Interviewer: How does a binder hold a largely helical surface that mixes small nonpolar patches with many charged side chains? The target is a YCII-related domain-containing protein, and the binder is a nanobody, numbered sequentially.

Target sequence: MFVISLNYLVELERVDRAIPAHTAWLEENFADGVFLASGRKIPRTGGIILAAGVDRKELDRRLAADPFQTAGIAEYSVTEFEPSKFKTGLSLN

Starting nanobody: QVQLVESGGGLVQAGGSLRLSCAASGFTSSRRIMWWYRQAPGKEREWVAAISSRNGRTWYADSVKGRFTISRDNAKNTVYLQMNSLKPEDTAVYYCNVLDFRRKGSSDTYWGQGTQVTVSA

Predicted structure:
């Protein structure tokens, strides 16, 4: 399982212009079952994505297609962890 | 071998129209997300429009909303960008970019070579 931390490299105006393209990418990776959750950091310096079901090589291929990376808007930090405990039936509303 | 080929660029006067095509070949999957990007000389590459093959949903940059329409023809394996009411500011090389979801847990990214659009005043 992976925690992906995005950090914005540009002003929020440029981030906001690309959000629709980034959203298209998110929706497909959620539909594929690889992305499990995503959200904005507080304060709004970037975002977090939780992912599973692929290896690091495949994750990196998917991250390379993110419009935020293609347009130089964000950089990524990836942490892999082995889940040993979790709440059964978790819903993140 | 997978290939993306853009076409339909050219020179047009302001207020005119062009239709760009991104023809895909060599794909074995029907599940893709596609973006149009553009880049003018000396400027950052910017996103223009997107379409999902999964559900046909579309997205547009604010600068092109109401003027550009993205669509697809599954029989031809082609995505189109209809560009109406063109402005000199739309002058750029236009690129298609695809993320292809092959089989469970596998994907690849592809870029076309680009097609030049020039809008004269």
């Amino acid at each position: 399982m992976f925690v992906i931390s995005l950090n914005y490299l540009v002003e929020l105006e440029r981030v906001d212009r690309a959000i629709p393209a980034h959203t298209a990418w998110l929706e497909e990776n959620f539909a594929d079952g690889v992305f499990l959750a995503s959200g904005r950091k507080i304060p709004r310096t970037g975002g977090i994505i939780l992912a599973a079901g692929v290896d690091r090589k495949e994750l990196d291929r998917r991250l390379a297609a993110d419009p935020f990376q293609t347009a130089g808007i964000a950089e990524y930090s990836v942490t892999e962890f082995e889940p040993s405990k979790f709440k059964t039936g978790l819903s993140l509303n | 071998q997978v290939q993306l080929v853009e076409s339909g660029g050219g020179l047009v006067q302001a207020g005119g129209s062009l239709r760009l095509s991104c023809a895909a070949s060599g794909f074995t999957s029907s599940r893709r997300i596609m973006w149009w990007y553009r880049q003018a000389p000396g400027k950052e590459r910017e996103w223009v429009a997107a379409i999902s093959s999964r559900n046909g949903r579309t997205w547009y940059a604010d600068s092109v909303k109401g003027r550009f329409t993205i669509s697809r023809d599954n029989a031809k394996n082609t995505v189109y960008l209809q560009m109406n009411s063109l402005k000199p500011e739309d002058t750029a090389v236009y690129y298609c970019n695809v993320l292809d979801f092959r089989r469970k847990g596998s994907s690849d990214t592809y870029w076309g070579q680009g097609t030049q659009v020039t809008v004269s005043a």

Designer: It has to cover the nonpolar patches while finding partners for the charges it buries. The structures and binding changes here are a computer's predictions, not laboratory observations.

Interviewer: How does Trp35Val, in the binder's CDR1, affect the bound state?

Designer: It is predicted to be greatly destabilised. Trp35 hydrogen-bonds to the backbone of target Ala21 and rests against Ala21, Trp25 and Pro67. Valine yields no reliable docking, plausibly because it lacks both the broad ring and its NH donor.

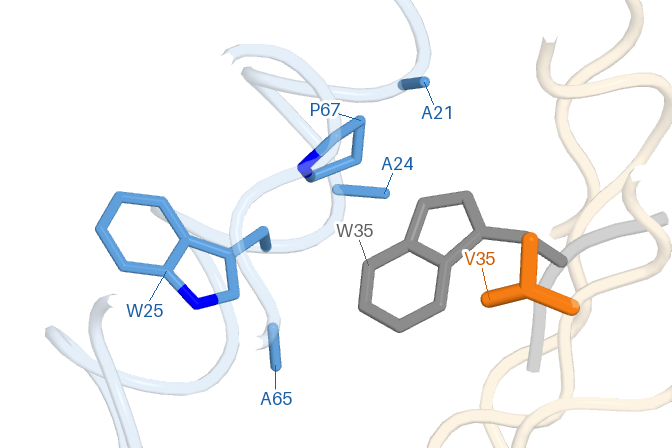
Trp35Val near target Ala21, Trp25 and Pro67, with the old side chain gray, the new one orange and target residues blue. Dashes in these pictures mark polar contacts in a single prediction; a bond that most other predictions lack is treated as absent in the text.

Interviewer: Is binding diminished by Ser52Asn/Arg57Lys, in CDR2?

Designer: No, predicted binding is enhanced, and this becomes the incumbent. Asn52 keeps serine's hydrogen bond to target Glu28, and Lys57 keeps the salt bridge to Glu27. Binder Arg31 loses a hydrogen bond to Glu28's backbone, and binder Arg54 leaves target Ala31. The contacts don't explain the gain.

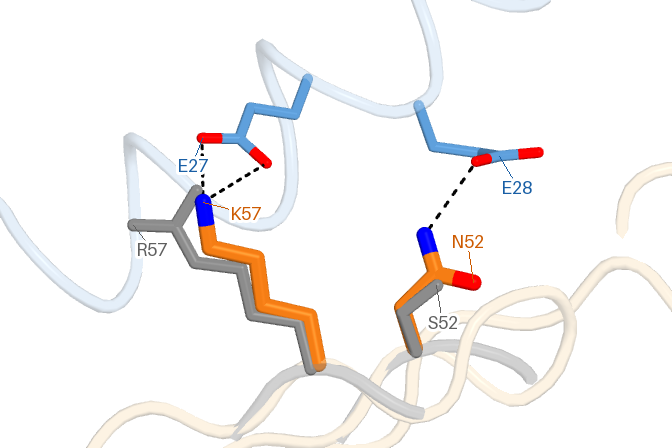
Ser52Asn/Arg57Lys beside target Glu27 and Glu28.

Interviewer: Would Leu99Val/Phe101Met, in CDR3, tighten or loosen the grip?

Designer: Loosen it sharply, the model says. Val99 still meets target Ala65, but of phenylalanine's partners, Glu28, Asn29 and Arg62, methionine keeps only Glu28. Binder Ser106 gains a hydrogen bond to target Arg61, while binder Trp35 loses its Ala21 bond and Trp25 contact. Either mutation could be responsible.

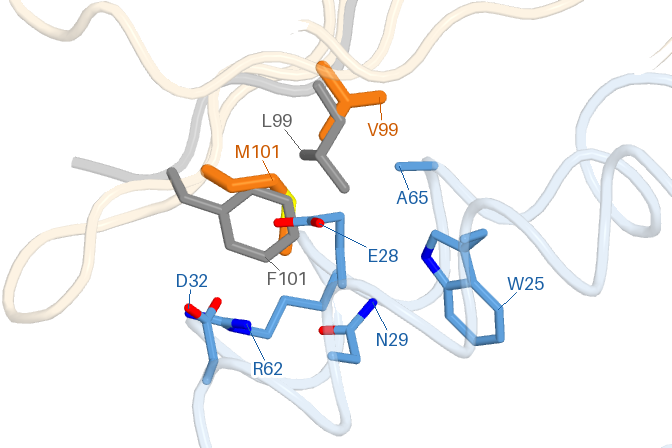
Leu99Val/Phe101Met with target Glu28, Asn29, Arg62 and Ala65.

Interviewer: Is Leu99Ile alone a stronger or weaker binder than the incumbent?

Designer: Far weaker, by prediction. Isoleucine retains target Ala65, and Ser106 again bonds to target Arg61, but binder Trp35 loses Ala21 and binder Phe101 loses Arg62. Isoleucine and valine both branch next to the backbone, a shape that may displace neighbouring side chains.

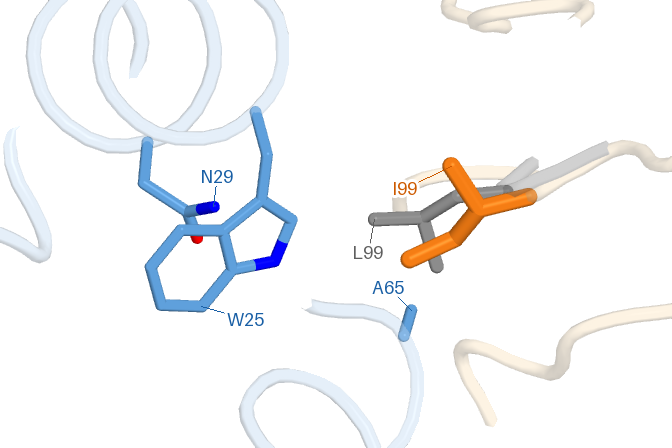
Leu99Ile near target Trp25, Asn29 and Ala65.

Interviewer: What does Phe101Trp do to the bound state?

Designer: The computed complex is severely destabilised. Phenylalanine fits against target Glu28, Asn29 and Arg62, whereas tryptophan gives no dependable pose. I infer that the larger ring suits this space poorly.

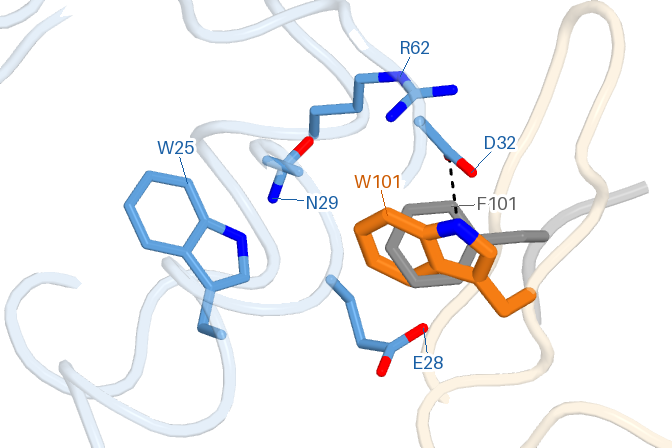
Phe101Trp among target Glu28, Asn29 and Arg62.

Interviewer: Does Arg31Gln/Ala50Leu diminish binding?

Designer: Yes, predicted binding falls steeply. In CDR1, Arg31 forms salt bridges with target Glu28 and Asp32; in CDR2, Ala50 only grazes Ala24. The mutant finds no convincing placement. Lost charge or crowding by leucine could each account for that.

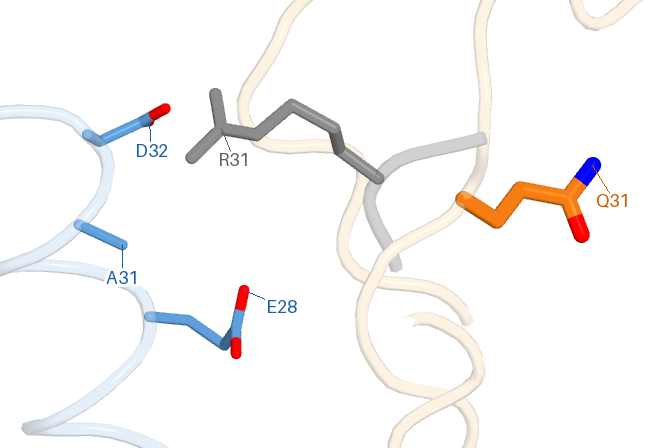
Arg31Gln beside target Glu28, Ala31 and Asp32.

Interviewer: Does Arg31Lys/Gly105Tyr tighten the hold or loosen it?

Designer: It is expected to loosen it greatly. Lysine stays positive but hardly reaches target Glu28 and Asp32, perhaps missing arginine's longer, forked tip. In CDR3, Tyr105 lies against target Gly53 and Val54, where glycine made little contact. Their separate effects are unknown.

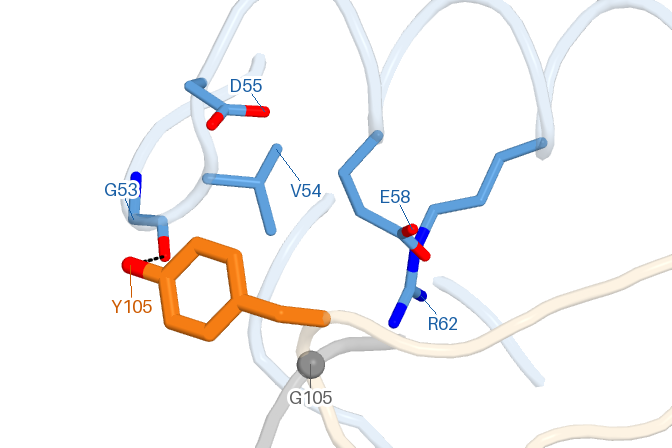
Gly105Tyr near target Gly53, Val54, Glu58 and Arg62.

Interviewer: Stronger or weaker with Thr109Leu, in CDR3?

Designer: Neither; its predicted binding is about equivalent. Threonine touches target Ala65, and leucine adds Ala64. That extra nonpolar contact apparently buys little, and the incumbent stays.

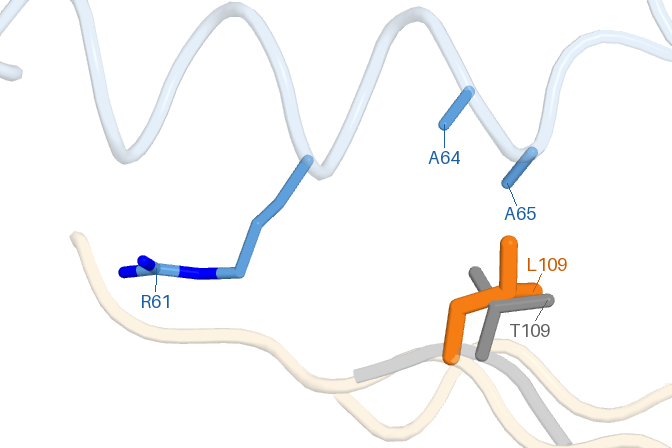
Thr109Leu beside target Arg61, Ala64 and Ala65.

Interviewer: How does the bound state respond to Arg54Lys/Gly105Leu?

Designer: It is strongly destabilised in the model. Arg54, in CDR2, leans on target Glu28 and forms a salt bridge with it, while Gly105 skims Val54, Glu58 and Arg62. No trustworthy pose emerges, so I can't separate a poorer salt bridge from an ill-fitting leucine.

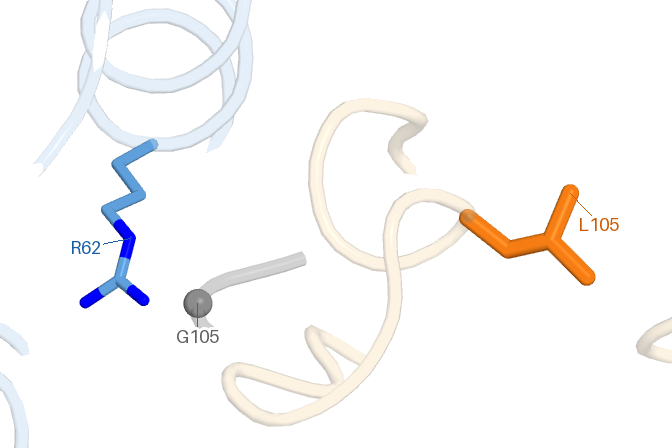
Gly105Leu near target Arg62, with the mutant laid onto the earlier design's pose.

Interviewer: Is binding reduced in Gly105His/Ser106Met?

Designer: Yes, heavily, as computed. Histidine holds no lasting target contact where glycine had faint ones, and methionine, like serine, merely brushes target Glu58 and Arg61. These small differences don't explain so large a drop.

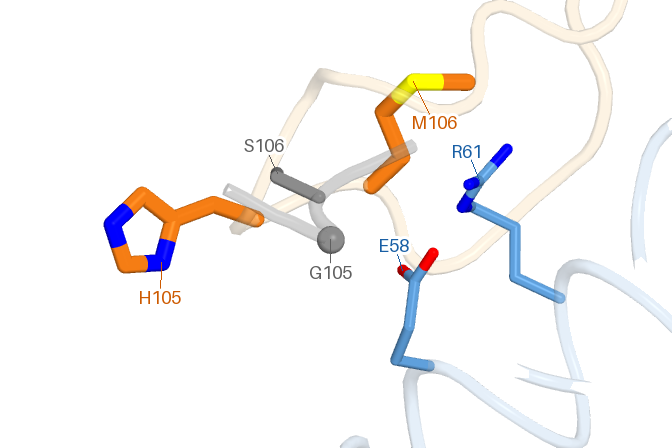
Gly105His/Ser106Met near target Glu58 and Arg61, with the old binder laid onto the new pose.

Interviewer: Would Arg54Lys/Ser107Asp make the grip tighter or looser?

Designer: Much looser, the prediction says, with no settled pose. In CDR3, Ser107 hydrogen-bonds through its backbone to target Glu58 and Arg61, and through its hydroxyl to Glu58. Aspartate could repel that glutamate, but the mutant also lacks the arginine that pairs with target Glu28.

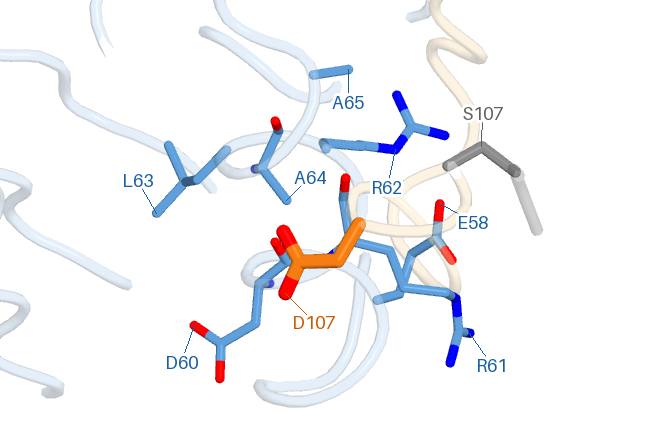
Ser107Asp near target Glu58 and Arg61, with the mutant laid onto the earlier design's pose.

Interviewer: Which describes Gly105Arg/Thr109Gln, stronger or weaker than the incumbent?

Designer: Stronger, by prediction, and it takes over. Where glycine scarcely touched, Arg105 hydrogen-bonds to target Asp32's backbone, lies along Gly33, Val34 and Val54, and bonds through its own backbone to Arg62. Gln109 keeps the Ala65 contact and adds a hydrogen bond to Ala64's backbone. Both offer long donors to backbone carbonyls, and either may supply the gain.

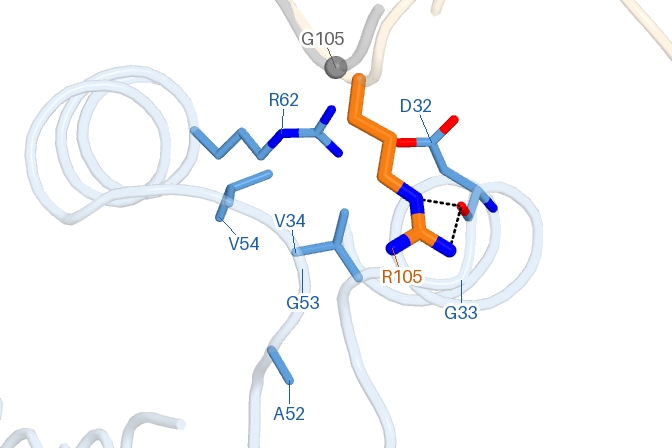
Gly105Arg with target Asp32, Gly33, Val34, Val54 and Arg62.

Interviewer: What is the impact of Asn55Thr, in CDR2, on the bound state?

Designer: Its modelled stability is essentially unaltered. Neither residue engages the target consistently, which fits that indifference. The incumbent keeps Asn55.

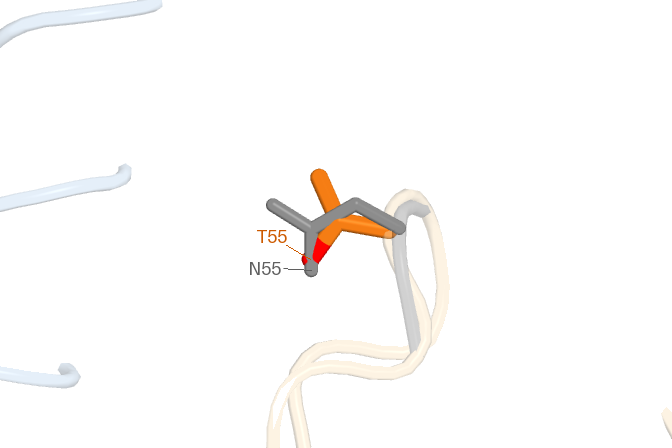
Asn55Thr, with no target residue close enough to draw.

Interviewer: Is binding diminished with Arg54Asn/Arg105Val?

Designer: Yes, predicted binding is greatly diminished. Asn54 gives up the salt bridge to target Glu28. Val105 retains target Val54 and the bond to Arg62 but loses Asp32, Gly33 and Val34. Binder Arg31 and Phe101 also stop pressing on Asp32. Both replacements shorten reach and remove charge, so either may hurt.

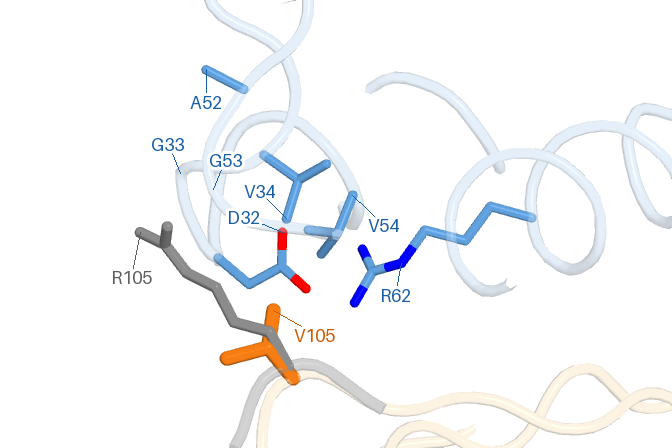
Arg105Val near target Asp32, Gly33, Val34, Val54 and Arg62.

Interviewer: Would Arg31Ser/Ser107Gly tighten or loosen the grip?

Designer: Loosen it drastically in the model, leaving no credible docking. Serine cannot replace arginine's salt bridges to target Glu28 and Asp32, and glycine lacks the hydroxyl that bonds to Glu58. Removing polar contacts at both sites is a plausible cause.

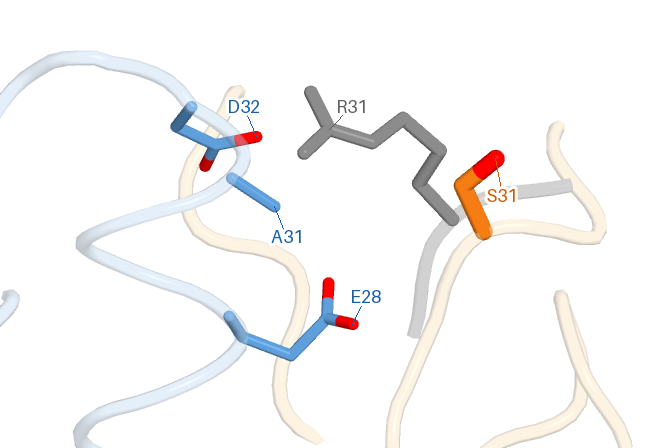
Arg31Ser beside target Glu28, Ala31 and Asp32.

Interviewer: Is Met34Thr, in CDR1, a stronger binder or a weaker one?

Designer: A stronger one, as predicted, and it becomes the incumbent. Neither side chain makes steady target contact, so contacts offer no explanation. An indirect effect on neighbouring Ile33 and Trp35 in the binder is conceivable.

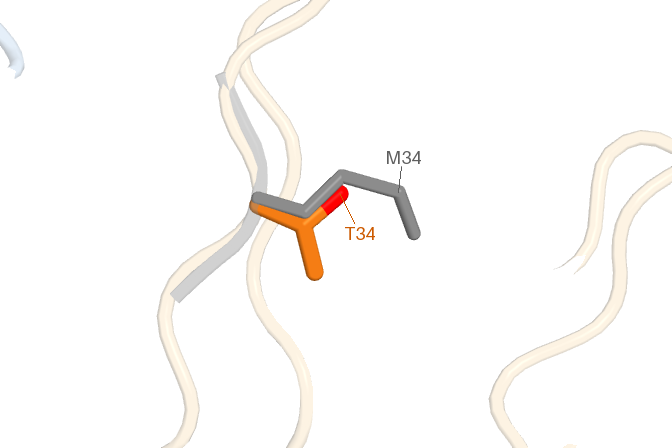
Met34Thr, with no target residue near enough to show.

Interviewer: Which design comes out best overall?

Designer: The one carrying Met34Thr/Ser52Asn/Arg57Lys/Gly105Arg/Thr109Gln. It is predicted to bind far better than the start, with a confidently modelled interface.

Its sequence: QVQLVESGGGLVQAGGSLRLSCAASGFTSSRRITWWYRQAPGKEREWVAAINSRNGKTWYADSVKGRFTISRDNAKNTVYLQMNSLKPEDTAVYYCNVLDFRRKRSSDQYWGQGTQVTVSA

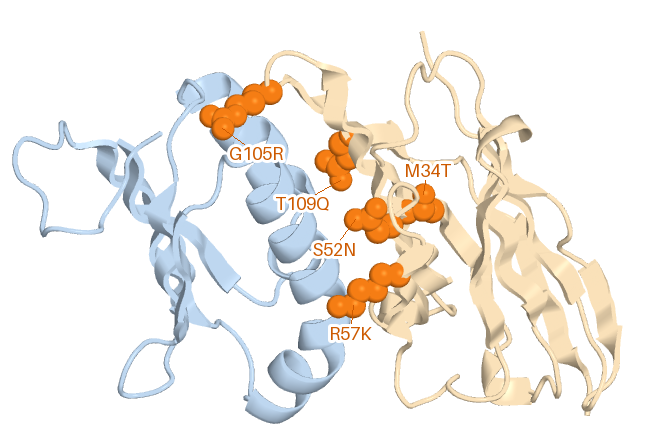
The whole final complex, target pale blue and binder pale orange, with side chains that differ from the start as orange spheres.

Interviewer: So what does this target want from a binder?

Designer: The predictions favor a closely fitted nonpolar centre: binder Trp35 against target Ala21, Trp25 and Pro67, Leu99 on Ala65, and Phe101 between Glu28 and Arg62. Binder Ile33, Tyr37, Trp47, Trp59 and Trp111 extend that surface, though no mutant tests them.

Around it, they favor positive side chains facing the target's Glu27, Glu28 and Asp32: arginine at binder positions 31 and 54, and lysine at 57, with Asn52 also bonding to Glu28. In CDR3, they favor Ser107's hydroxyl at target Glu58, and long donors, Arg105 and Gln109, reaching the target's backbone. These polar preferences all come from paired mutations, so each is less certain individually.

They argue against shrinking Trp35 to valine, moving Leu99's branch toward the backbone, or enlarging Phe101 to tryptophan. Every mutant replacing Arg31 or Arg54 also fares badly, even with lysine. Here, keeping a residue's general chemical class is often not enough to preserve the predicted fit.